# Mutating a minibinder against a Skeletonema marinoi leucine-rich repeat protein

The target was a leucine-rich repeat domain-containing protein from Skeletonema marinoi.

Target sequence: MMAANGWYIYNGLEAVPPGVTRVRIDESLTVIPALAFEGNCNIEELECHDLVKTVERSAFYNCPSLRLVIMPGVEVVEDCAFGDCKALTVVECDKLERIGGGAFSWCKSLTSINLPSAKIVEYIAFCDCHALTNIKFGDKLESIIRGGIP

Starting binder: NSKDKDFKATLTVEFGKKSVTIEGEKKDGTFRYKIVYEDENGKKQVFELEAKSFDEADKQFEELAKKNPKIRKDLEAAWALKMEKFRSLAQ

Every structure, gain, loss and tie described here was computed rather than measured.

## E to D at position 14, F to L at position 15

In the binder's first strand, E14 paired with the target backbone at I135 and F137 and hydrogen-bonded to N134, while F15 rested against target F137 and L141. The design came out behind the start in the prediction and was dropped.

D14 kept the pairing but missed N134, L15 missed L141, and binder G16 lost its backbone bond to F137. The smaller side chains may have loosened the strand, though neither mutation was isolated.

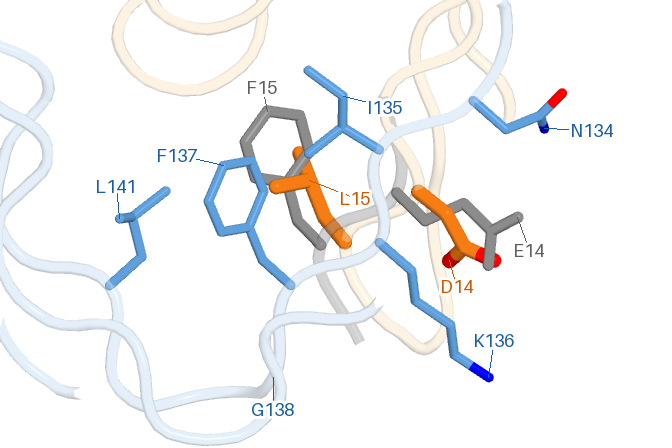
E to D at 14 and F to L at 15, with old side chains gray, new ones orange, and target residues, including N134, F137 and L141, blue. The close-ups each come from a single predicted structure, whose polar contacts are dashed; only those that persist from model to model count as bonds in the text.

## V to D at position 13, R to K at position 87

Binder V13 lay against target F137, whereas R87, in the second helix, had no lasting partner. The prediction put this design far behind the start.

No reliable binding pose emerged. A likely cause was the cost of burying aspartate's charge against an aromatic ring.

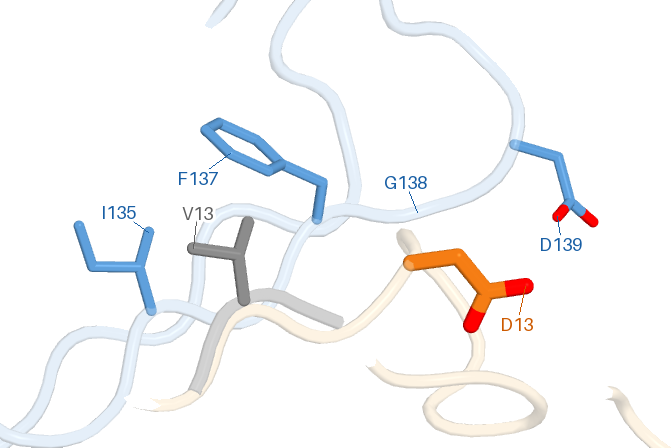
V to D at 13, overlaid on the earlier pose near target I135 and F137.

## T to A at position 10, L to V at position 89

Binder T10 grazed target L132 and T133, and L89, near the second helix's end, leaned on target H130. This pair came out about level with the start and was not kept.

A10 and V89 made the same contacts, suggesting that neither site needed its exact side chain.

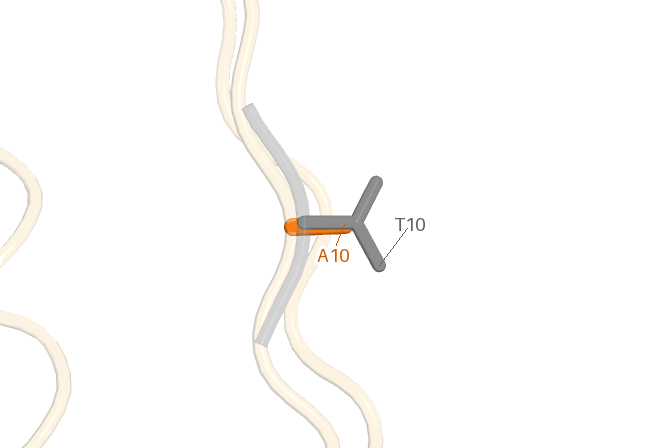
T to A at 10, with no target residue near enough to draw.

## F to L at position 15, L to Q at position 89

Binder F15 touched target F137 and L141, and L89 touched target H130. The prediction was essentially unchanged, so the start remained the best design so far.

L15 again missed L141, and Q89 only brushed H130. Helix contacts shifted too, with binder R87 meeting target C127. Leucine thus looked tolerable at 15, pointing tentatively to D14 as the first design's problem.

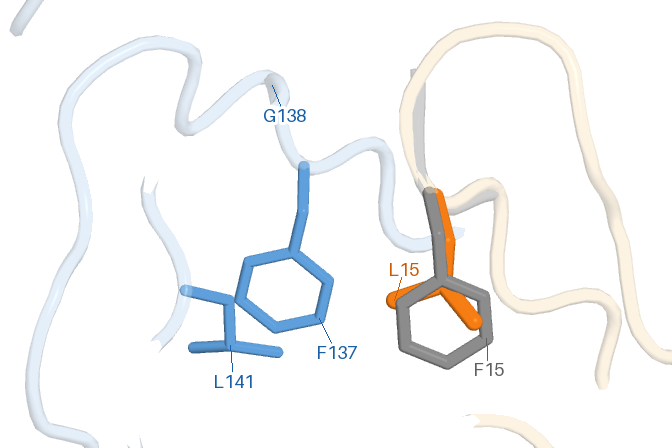
F to L at 15, beside target F137 and L141.

## E to R at position 14, E to Y at position 84

Binder E14 lay between target N134 and K136, while E84, in the second helix, hydrogen-bonded to the target backbone at I124 and F126. The design fell far behind in the prediction.

R14 lost the N134 bond and set a positive charge beside K136. Y84 lay against target I124 and C127 without glutamate's hydrogen bonds. Charge repulsion, the ring's bulk or both could have been responsible.

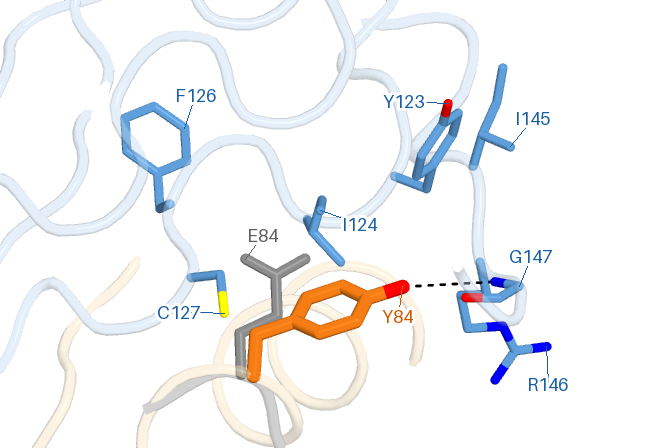
E to Y at 84, near target I124, F126 and C127.

## T to I at position 12, E to D at position 84

Binder T12 paired backbone to backbone with target T133 and I135, and E84 reached the target backbone at I124 and F126. The computed result was roughly a tie, and the start stayed.

I12 preserved the pairing and also touched target N134. D84 gave up glutamate's hydrogen bonds and rested on target C127. Either those bonds were dispensable or I12 made up for them.

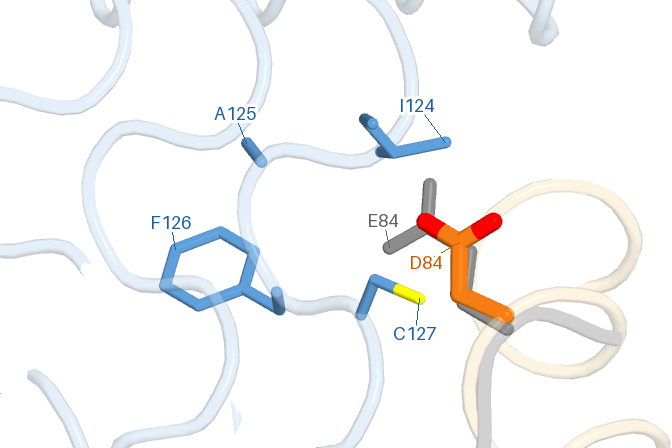
E to D at 84, beside target I124 through C127.

## V to I at position 13, S to N at position 88

Binder V13 contacted target F137, and S88 hydrogen-bonded to target D128 and H130. The design came out neither ahead nor behind and was set aside.

I13 reached target I135 as well as F137, consistent with a hydrophobic site. N88 had no stable contact, and the helix lost some others, including binder A80's with target R146. Gains and losses may have cancelled.

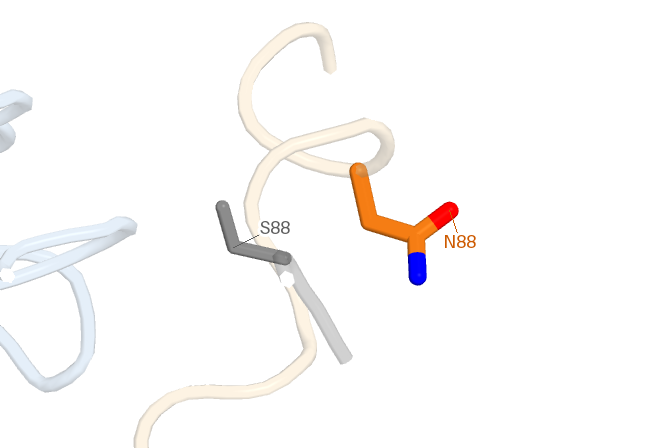
S to N at 88, with the old binder overlaid on the new pose and no target residue near enough to draw.

## E to H at position 14, L to S at position 89

Binder E14 hydrogen-bonded to target N134, and L89 sat against target H130. The prediction placed this design about even with the start, which was retained.

H14 kept both the N134 bond and the strand pairing. S89 let go of H130, whose backbone gained a bond from binder K85. Apparently neither an acid at 14 nor a hydrophobic residue at 89 was essential.

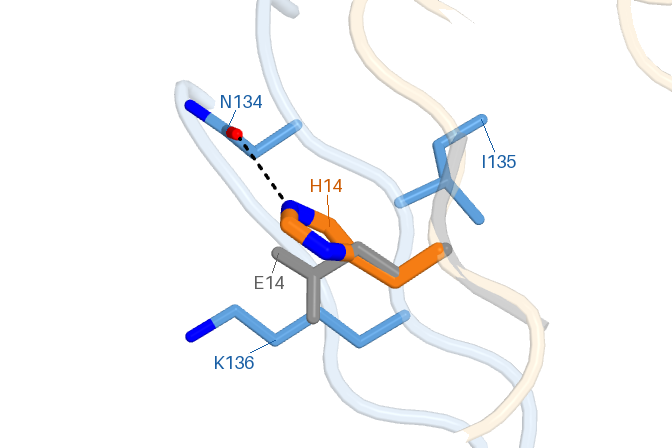
E to H at 14, beside target N134, I135 and K136.

## L to G at position 11, F to E at position 15

Binder L11 nestled against target T133 and I135, and F15 covered target F137 and L141. Together these mutations came out far behind in the prediction.

G11 merely skimmed T133, E15 missed L141, and binder E84 lost its bonds to the target backbone. Glycine removes packing and destabilizes strands, while glutamate suits a hydrophobic patch poorly, so either could have contributed.

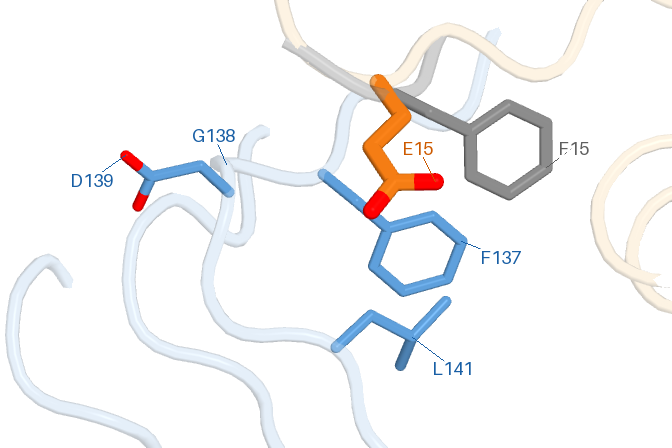
F to E at 15, near target F137, D139 and L141.

## A to N at position 77, S to G at position 88

In the binder's second helix, A77 touched target I144, and S88 hydrogen-bonded to target D128 and H130. This design came out ahead in the prediction and became the best design so far.

N77 still touched I144, G88 only grazed serine's former partners, and binder G16 gained a backbone bond to target G138. The strand may have seated better, but contacts at the mutated sites did not explain the gain.

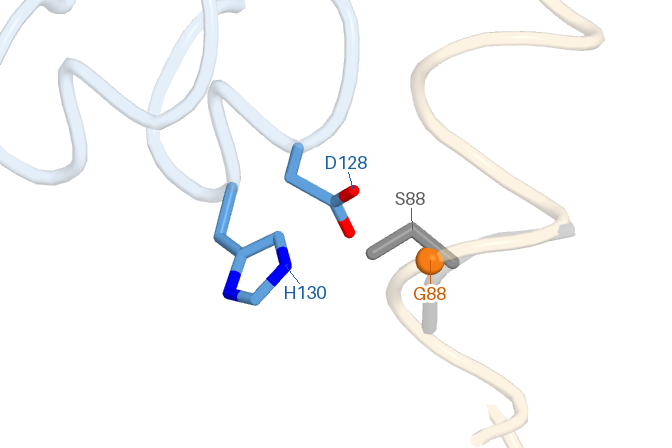
S to G at 88, beside target D128 and H130.

## A to I at position 80, F to L at position 86

Binder A80 lay against target R146, while F86 had no consistent contact. The prediction put the pair ahead of the best design so far, so both were carried forward with N77 and G88.

I80 stayed against R146, which gained a salt bridge to D58 in the binder's first helix. L86 brushed target D128, binder L11 reached target L132, and binder K85 gained a backbone bond to target C129. Isoleucine may have steadied the arginine for its salt bridge, although its effect was not separated from L86's.

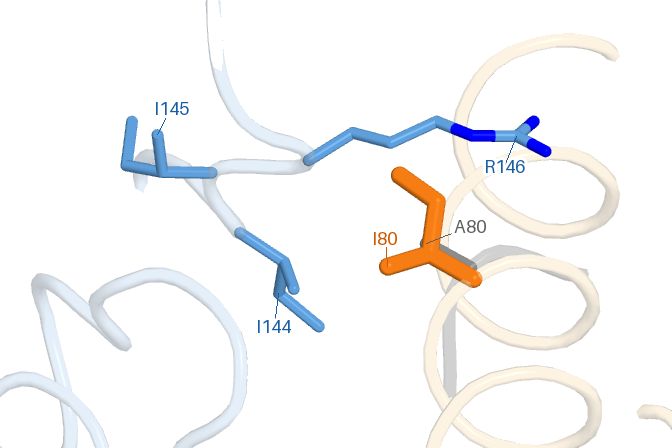
A to I at 80, beside target I144, I145 and R146.

## E to P at position 14, F to Y at position 54

Binder E14 paired with the target backbone at I135 and F137, and F54, in the first helix, lightly touched target R146. In the prediction, this design landed far behind the best design so far.

P14 lost the bond to I135, and Y54 made no lasting contact. Proline lacks the backbone NH used in strand pairing, making it the likelier cause.

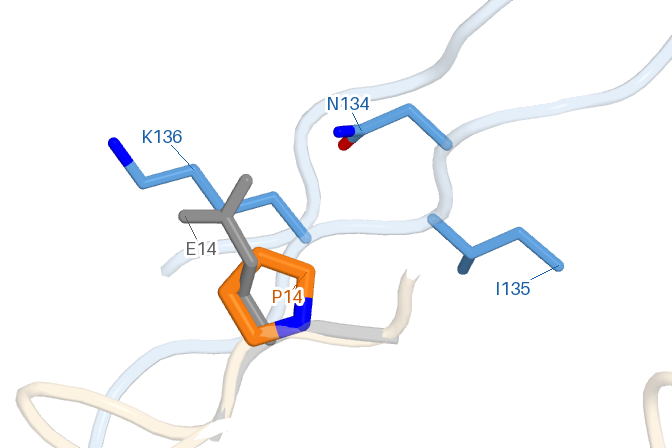
E to P at 14, beside target N134, I135 and K136.

## T to S at position 12, L to Y at position 89

Binder T12 formed backbone bonds with target T133 and I135, and L89 leaned on target H130. The design came out about level, and neither mutation was adopted.

S12 and Y89 preserved those contacts. Position 12 probably accepted serine, as it had isoleucine, because it worked mainly through its backbone.

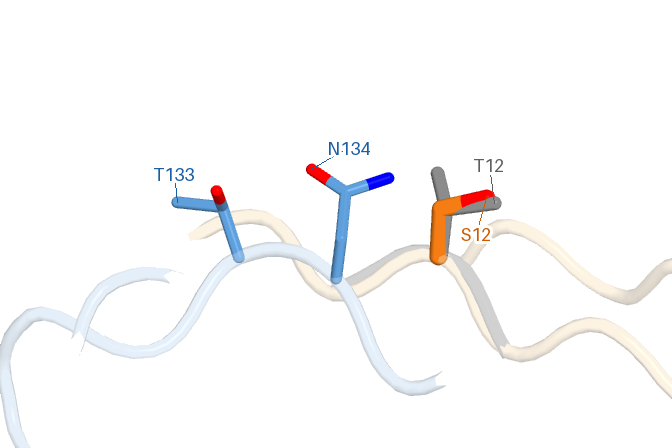
T to S at 12, beside target T133 and N134.

## N to S at position 77, G to S at position 88

In the best design so far, N77 touched target I144, and G88's backbone hydrogen-bonded to target D128. The prediction showed little difference, so N77 and G88 stayed.

S77 maintained the I144 contact, while S88 bonded to D128 and touched target W106. Restoring serine without evident cost suggested that glycine was not required at 88.

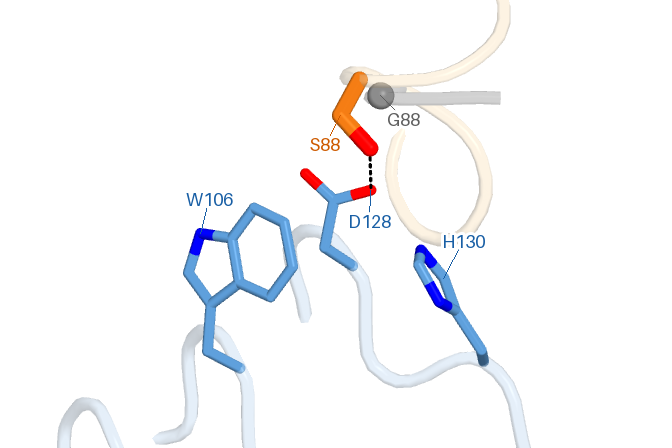
G to S at 88, near target W106, D128 and H130.

## L to F at position 81, K to Y at position 85

Binder L81 sat among target I135, F137 and I144, while K85 hydrogen-bonded to the target loop's backbone at D128, C129, H130 and L132. This design came out behind in the prediction and was discarded.

F81 additionally reached target V121 and F126, but Y85 remained hydrogen-bonded only to H130, and binder D58 lost its salt bridge. The rings may have displaced the helix, costing more in polar contacts than they gained in packing.

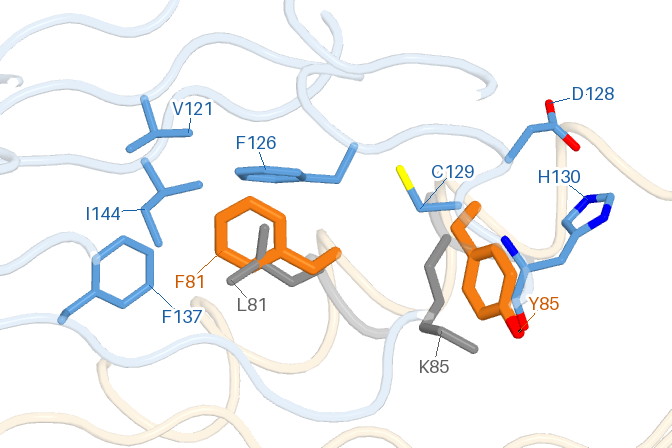
L to F at 81 and K to Y at 85, near target F126, H130, F137 and I144.

## What the target wants from a binder

The best design overall came out ahead of the start, with a confidently predicted interface. It carried A to N at position 77, A to I at position 80, F to L at position 86 and S to G at position 88.

Final binder: NSKDKDFKATLTVEFGKKSVTIEGEKKDGTFRYKIVYEDENGKKQVFELEAKSFDEADKQFEELAKKNPKIRKDLENAWILKMEKLRGLAQ

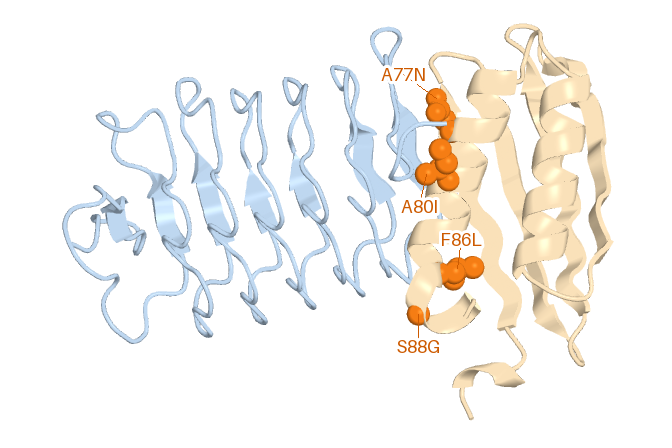
The final complex, with the target pale blue, the binder pale orange and side chains that differ from the start as orange spheres.

The predictions favored a binder strand paired with target T133 through F137, using the backbone at 12, 14 and 16 and hydrophobic side chains at 11, 13 and 15. Designs with glycine at 11 or an acid at 13 or 15 fell far behind. Position 14 accepted glutamate or histidine, whereas designs with aspartate, arginine or proline there lost ground, though always alongside another mutation.

On the second helix, the predictions favored leucine at 81 in the target's hydrophobic patch, an acid at 84 and lysine at 85 along the target loop, and isoleucine at 80, introduced with L86, beside the salt bridge from binder D58 to target R146. Positions 77 and 88 accepted small or polar residues, and 89 varied widely. Designs with aromatic rings at 81, 84 or 85 came out behind, even where the ring touched more of the target.